Student: The target is a polymerase nucleotidyl transferase domain-containing protein from Verrucomicrobiota: MNHATFSRKGGRARSLAKTIANRAKAVAYWEARRSGRATAARRRSPPPAPAVIGQLLADYCRRVGITRLELFGSTARGQAKAGSDVDLIATFRDNPGLRFFTMEDEMAAILGVPVHLLTRDAVDEMTNPYRRASILADAKEL

The starting binder is a nanobody: QVQLVETGGGLVQPGGSLRLSCTASGFDFDLNTMTWYRQAPGKQRELVAVISRDGSMRNYTDSVRGRFTISRDNTKNMVYLQMNSLKPEDTAVYYCNVKYDDSWGQGTQVTVSS

Structure prediction before any mutation:
């Protein structure tokens, strides 16, 4: 992600500040869900726009070794509604092993909505060819 | 409140098989990664297997890889552990859990003995 954000003051600073404020609320919500104390209430807002998803996750991807991130599902099709998940396909530099299973929650905390994370290998090995074809037809690189 | 009920344990000879079941309630089951742990007497609980929210991703500790299979049925809020080629070192109480939660069921005893 481009770290030269402050060379264009005003618009980017306001957008980042709003994103940070929204993230703080989402983090508190997802921490409660992680502990199992939150009820089944769903977030009412739709997921962020694809460009915002990319911005919010850029540093995370670098830190955990994701070299390519793709969006699929309703968010990729421009059909996301309140309560929709963000559906992502990650390509890893190295096999993430067990670390993969903390990443959905960590990304959800960053984005403030539920995340459904697949690896590229899992998509390629998917036994249901119609589901695989649908996912790949939707996929848009972030 | 999180509630977890494990069943399906028992006494089995080496090389045998068991299928464990876990019924889960009190949280959004279909939004959560689920795990199986085990605890042998005098030891800390150790991770055995983990499964992603839609079942598409699975992983195992090395000592059970190729012998155990984790699965889930989100329509029934259930997680399963199919255990094949059981060995004496698999003897333990087995627990399911939702990741990062400190609530535990009573577990189900698996004993592998000749």
């Amino acid at each position: 992600m481009n770290h030269a954000t402050f060379s264009r003051k005003g618009g980017r600073a306001r957008s980042l500040a709003k994103t940070i404020a929204n993230r703080a609320k989402a983090v508190a919500y997802w921490e409660a869900r992680r502990s199992g104390r939150a009820t089944a209430a769903r977030r009412r807002s739709p997921p962020p726009a694809p460009a915002v998803i990319g911005q919010l996750l850029a540093d995370y991807c670098r830190r955990v070794g994701i070299t390519r991130l793709e969006l699929f599902g309703s968010t990729a099709r421009g059909q996301a509604k309140a309560g929709s998940d963000v559906d992502l396909i990650a390509t890893f530099r190295d096999n993430p092993g067990l670390r993969f299973f903390t990443m959905e929650d960590e990304m959800a905390a960053i984005l403030g909505v539920p995340v459904h994370l697949l690896t590229r290998d899992a998509v390629d090995e998917m036994t249901n060819p119609y589901r695989r074809a649908s996912i790949l037809a939707d996929a848009k690189e972030l | 409140q999180v509630q977890l009920v494990e069943t399906g344990g028992g006494l089995v000879q080496p090389g045998g098989s068991l299928r464990l079941s876990c019924t889960a309630s009190g949280f959004d089951f279909d939004l959560n990664t689920m795990t199986w742990y085990r605890q042998a007497p005098g030891k800390q609980r150790e991770l055995v297997a983990v499964i992603s929210r839609d079942g598409s991703m699975r992983n195992y500790t090395d000592s059970v890889r190729g012998r155990f299979t984790i699965s889930r049925d989100n329509t029934k809020n259930m997680v399963y552990l199919q255990m094949n080629s059981l060995k004496p070192e698999d003897t333990a109480v087995y627990y399911c859990n939702v990741k990062y939660d400190d609530s535990w069921g009573q577990g189900t005893q698996v004993t592998v003995s000749s």

Where do they meet?

Tutor: With each chain numbered sequentially, rather than by an antibody scheme, binder T33, V50, S52, M57 and N59 gather around target F101, part of a hydrophobic patch with L98 and F100. Binder R53, D54 and K99 form salt bridges with target D85, R131 and D105, respectively. All structures and binding effects here are predictions, so experiments might show otherwise.

Student: With the starting design as our reference, does T33I give better affinity?

Tutor: No, predicted affinity is poorer. Binder T33, in CDR1, rests against target F101. Isoleucine adds bulk and removes a hydroxyl, but the variant cannot be placed reliably, so the cause is uncertain. The reference stays.

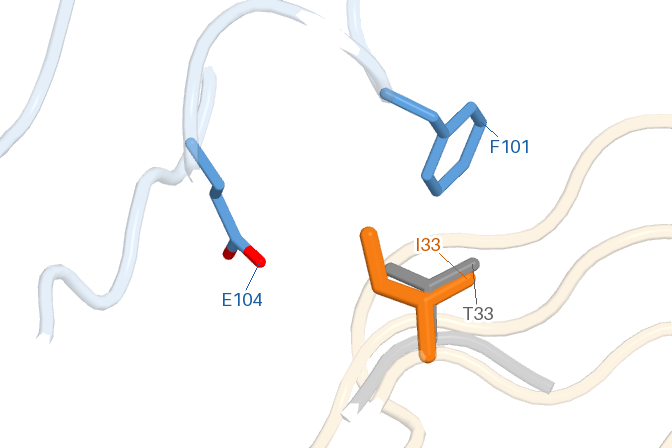
T33I beside target F101 and E104, with the old side chain gray, the new one orange and target residues blue. Each close-up shows one of several predicted models, with close polar atoms joined by dashes; the text follows the consensus of the predictions, so the two can differ.

Student: Does pairing T33I with Y100D enhance binding?

Tutor: No, it sharply reduces predicted binding, and neither swap is kept. Binder Y100, in CDR3, lies against target R34 and T102, and aspartate replaces its broad ring with a short, charged group. Without a dependable structure, the loss cannot be traced to particular contacts.

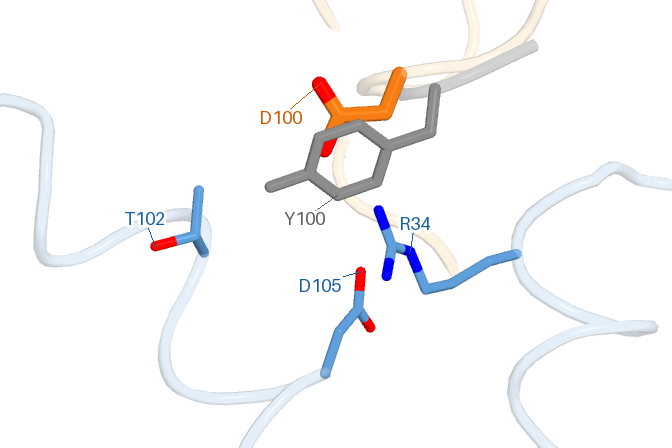
Y100D laid onto the earlier pose, near target R34, T102 and D105.

Student: What do M57V and N59Q do to affinity?

Tutor: They raise predicted affinity, giving a new reference. In CDR2, binder M57 touches target F100, F101 and T119, while valine touches F100, L118 and T119. Binder N59 lies against target L98 and F101, whereas the longer glutamine meets G97 and hydrogen-bonds to N95. A compact hydrophobe and more polar reach may suit this surface. However, the swaps come together and the whole binder shifts, bringing its Y100 against target V27 and W30 and parting its D54 from target H116.

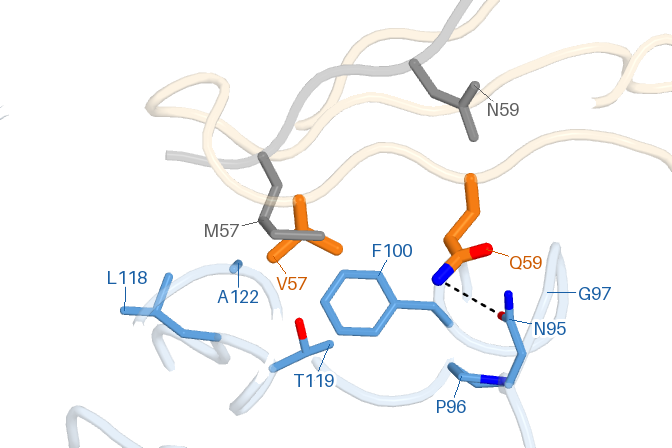
M57V and N59Q among target N95, G97, F100, L118 and T119.

Student: In what direction, if any, would D54Y with Y100F move binding?

Tutor: Steeply downward, as modelled, so both are dropped. Binder position 54 trades its salt bridge with target R131 for a hydrogen bond to D85 and contact with H116. Binder position 100 loses its hydrogen bond to target D105 and all steady contact. Either swap could be responsible.

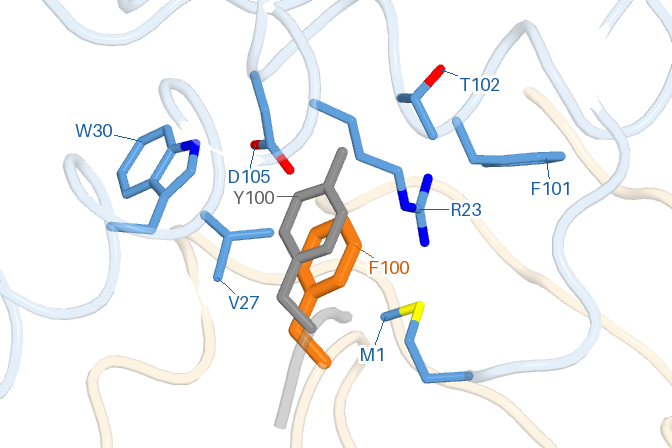
Y100F with target V27, W30 and D105.

Student: Tighter or looser after T33I with R53S?

Tutor: Much looser in the prediction, and the reference stands. Binder R53 pairs with target D85 and leans on H116, while binder T33 only grazes target E104. Short, neutral serine cannot supply that salt bridge, a plausible cost, but no trustworthy pose emerges and T33I may contribute too.

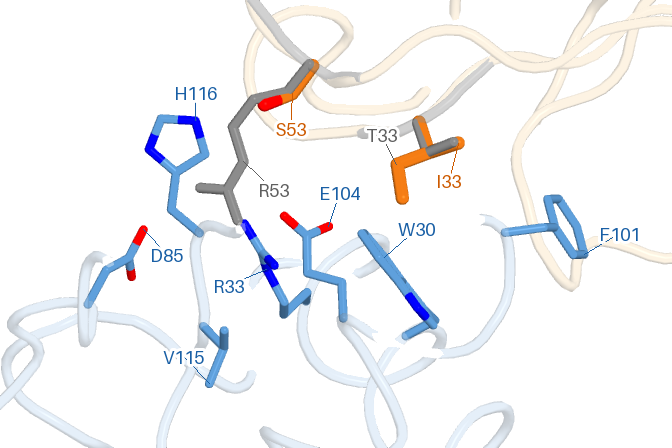
R53S and T33I overlaid on the earlier pose, with target D85, F101, E104 and H116.

Student: Do V50I and K99V give better affinity than the reference has?

Tutor: No, computed affinity is far poorer, so neither stays. Binder V50 touches target F101. Binder K99 lies along target W30, bonds to the F101 backbone and pairs with D105. Valine can make neither polar link, and isoleucine might crowd target F101, though the variant's placement is too uncertain to tell.

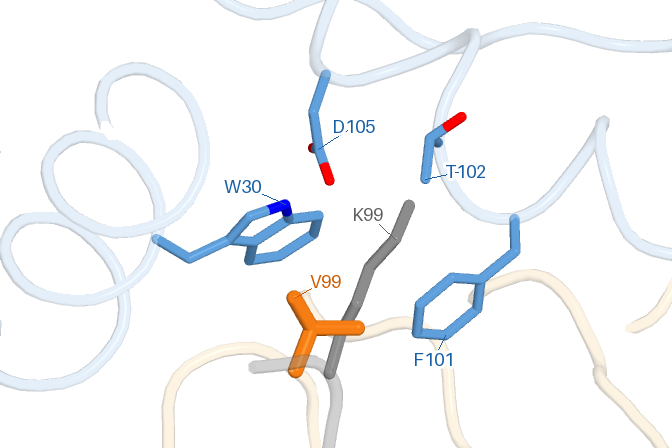
K99V superimposed on the earlier pose, with target W30, F101 and D105.

Student: Does the T35G variant enhance binding?

Tutor: Yes, it enhances predicted binding and becomes the reference. Binder T35, in CDR1, presses on target F101, which glycine hardly reaches. Binder T33 gains a hydrogen bond to target E104, and binder Y100 gains contact with target T102 while losing its bond to D105. Removing the side chain may let the surfaces settle together.

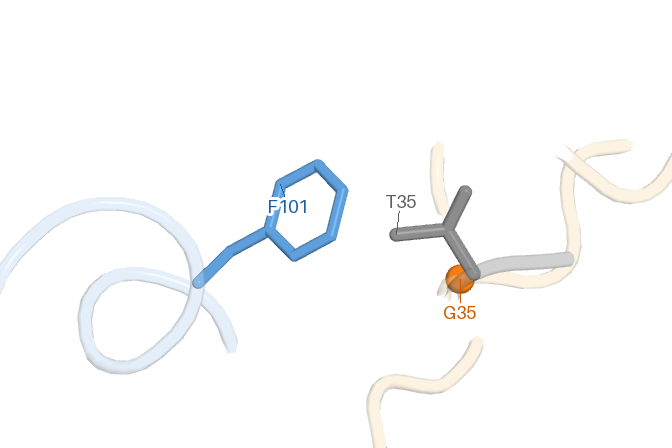
T35G next to target F101.

Student: What does T33I do to affinity on this reference?

Tutor: It greatly lowers expected affinity, so threonine stays. Isoleucine still touches target F101 but loses the hydrogen bond to E104, and binder Y100 leaves target T102. Since this swap also hurts in the starting design, which lacks that bond, bulk may be part of the problem.

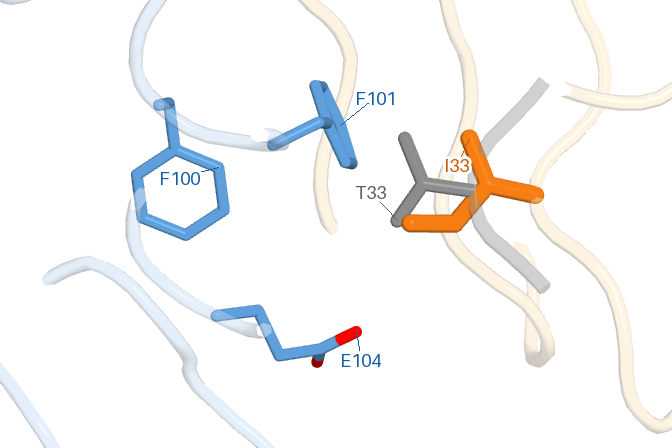
T33I with target F100, F101 and E104.

Student: Which way would T33S with D101S move binding?

Tutor: Predicted binding stays about level, and the reference is unchanged. Binder S33 keeps contact with target F101 without bonding to E104. In CDR3, binder position 101 gives up its salt bridge with target R34 and most contact with W30. Neither polar link looks essential, which points toward size as isoleucine's drawback, although paired swaps can mask each other.

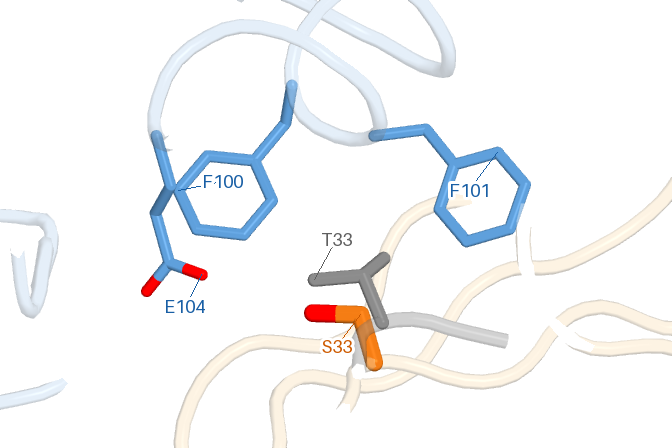
T33S with target F100, F101 and E104.

Student: Tighter or looser after R53H?

Tutor: Far looser, by prediction, so arginine remains. Histidine keeps contact with target H116 but loses the salt bridge to D85 and the hydrogen bond to the V115 backbone. This step isolates binder R53 and suggests that its reach and positive charge matter, as histidine is shorter and mostly neutral.

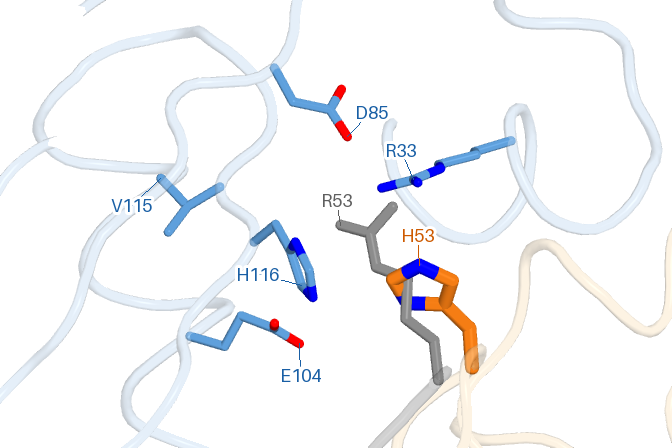
R53H among target D85, V115 and H116.

Student: Do K99R and D101E give better affinity than the reference has?

Tutor: Yes, modelled affinity is better, and both are carried forward. Binder R99 keeps the salt bridge with target D105, adds contact with T102 and makes backbone hydrogen bonds with W30 and F101. Binder E101 still pairs with target R34 but leaves W30. Longer side chains of the same charge may fit better, though neither swap earns the credit alone.

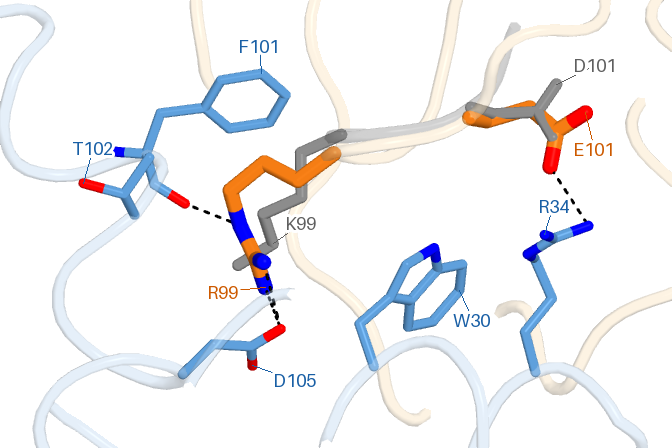
K99R and D101E with target W30, R34, F101, T102 and D105.

Student: Does F27H enhance binding?

Tutor: No, it reduces computed binding and is set aside. Either ring at this CDR1 position only brushes target R34, so direct contacts don't explain it. Elsewhere, binder L31 and V98 lose links to target R33 and W30, while binder R53 and D54 gain links to target E104 and H116.

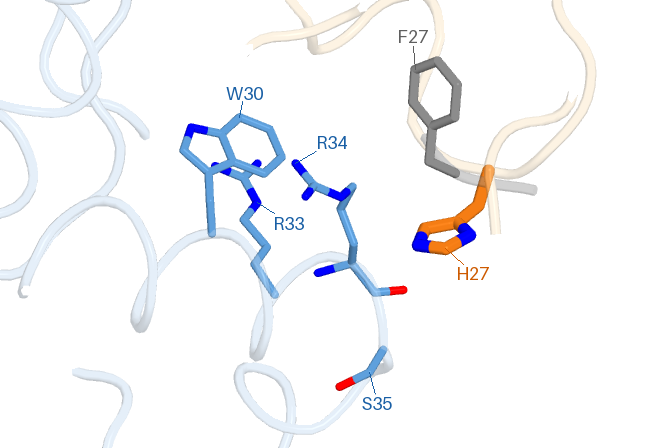
F27H near target W30, R33 and R34.

Student: What does S52G do to affinity?

Tutor: It raises predicted affinity and joins the reference. Binder S52, in CDR2, sits against target F100, while glycine scarcely meets it. No new contact explains the gain; perhaps glycine leaves room for the ring or lets the loop bend more easily.

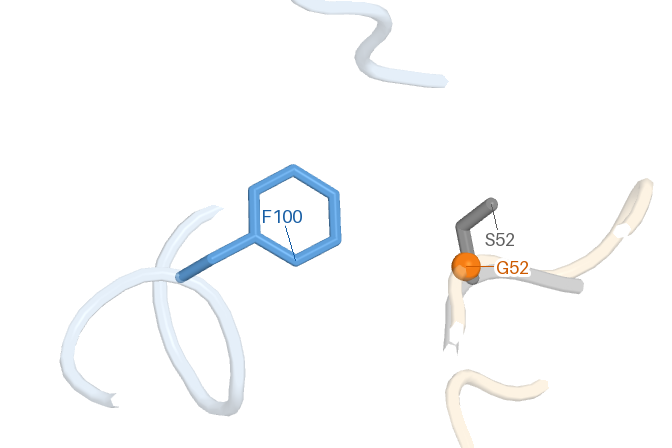
S52G beside target F100.

Student: In what direction would G35T, restoring threonine, move binding?

Tutor: Sharply downward in the prediction, so glycine stays. Its faint contact with target F101 gives way to no stable contact at all. Binder V57 also loses target A122, and binder Q59 its bond to the target G97 backbone, suggesting that a side chain here disturbs how CDR2 sits.

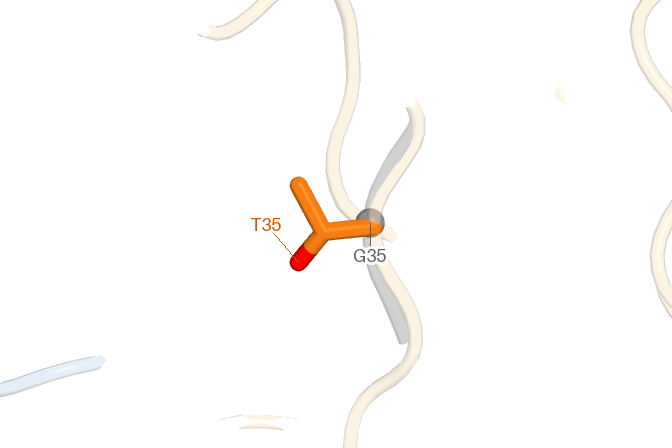
G35T with the old binder laid onto the new pose and no target residue close enough to draw.

Student: Tighter or looser after Y100G?

Tutor: Neither, really: expected binding is about equal, and the reference keeps tyrosine. Its ring lies against target V27 and W30, whereas glycine only skims W30 and R34. That packing apparently adds little overall, so a visible contact need not be an important one.

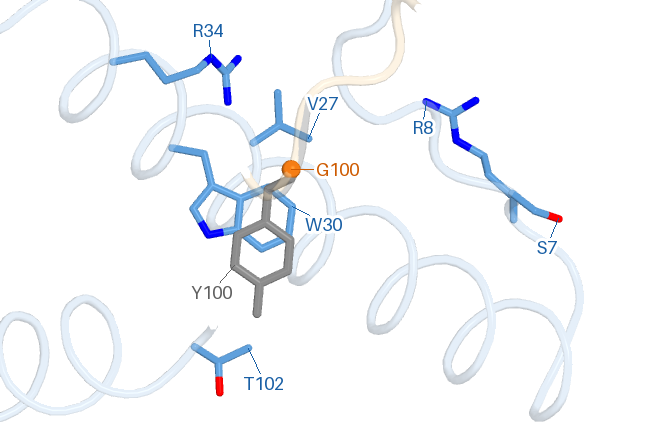
Y100G with target V27, W30 and R34.

Student: Does G52V give better affinity than the reference has?

Tutor: No, predicted affinity is much poorer, and glycine is retained. Valine restores contact with target F100, but binder V57 loses target A122 and binder Q59 loses its bond to target G97. With glycine ahead of both serine and valine, this spot seems to need space or backbone freedom.

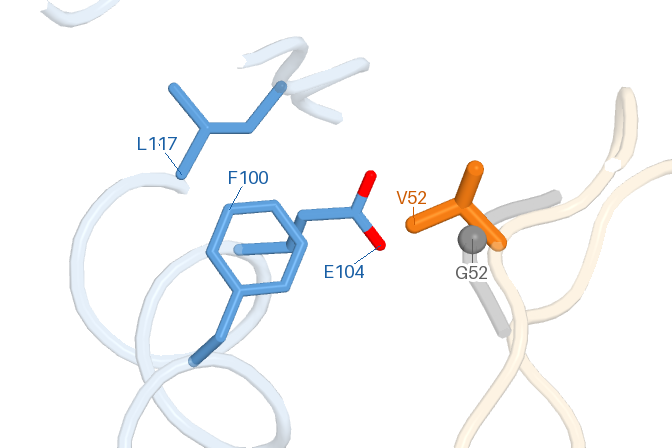
G52V near target F100, E104 and L117.

Student: Does L31W with V57W enhance binding?

Tutor: No, it greatly reduces modelled binding. Binder L31 makes a backbone hydrogen bond with target R33, and binder V57 nestles among target F100, L118, T119 and A122. Tryptophan may overfill that niche, but with paired swaps and no reliable pose, the cause remains open.

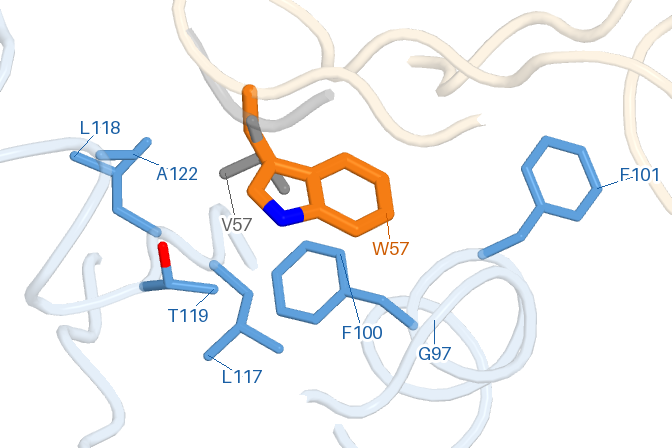
V57W among target F100, L118, T119 and A122.

Student: Which design is best overall?

Tutor: The one carrying T35G, S52G, M57V, N59Q, K99R and D101E. It is predicted to bind far better than the start, with a confidently modelled interface: QVQLVETGGGLVQPGGSLRLSCTASGFDFDLNTMGWYRQAPGKQRELVAVIGRDGSVRQYTDSVRGRFTISRDNTKNMVYLQMNSLKPEDTAVYYCNVRYEDSWGQGTQVTVSS

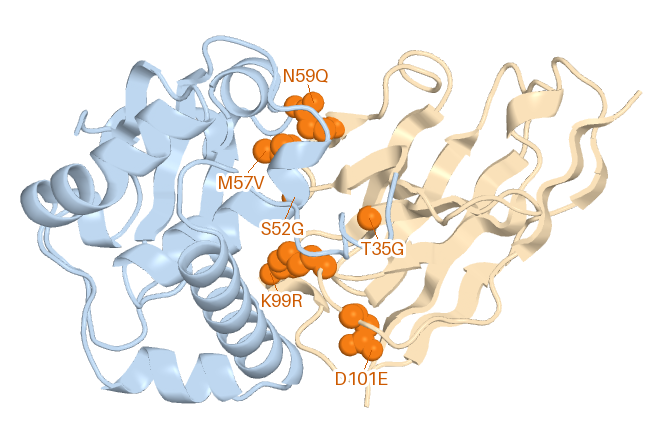
The final complex, with the target pale blue, the binder pale orange and side chains that differ from the start as orange spheres.

Student: What does this target want from a binder?

Tutor: The predictions favor a hydrophobic surface against target L98 and F101, supplied by binder Y37, L47 and V50, with room nearby: glycine at binder positions 35 and 52, and a small residue such as threonine at 33. They also favor binder V57 and Q59 together, the compact valine against target F100 and L118, and the glutamine bonding to target N95 and G97.

Around that patch they favor complementary charges, most clearly binder R53 reaching target D85. Binder D54, R99 and E101 pair with target R131, D105 and R34, though their support comes from combined swaps and the last bridge may be dispensable. Binder position 27 does better with phenylalanine than histidine, while 100 can spare its ring. The changes to avoid are added bulk at binder positions 33, 35, 52 and possibly 57, and losing the long, positive side chain at 53 and probably 99.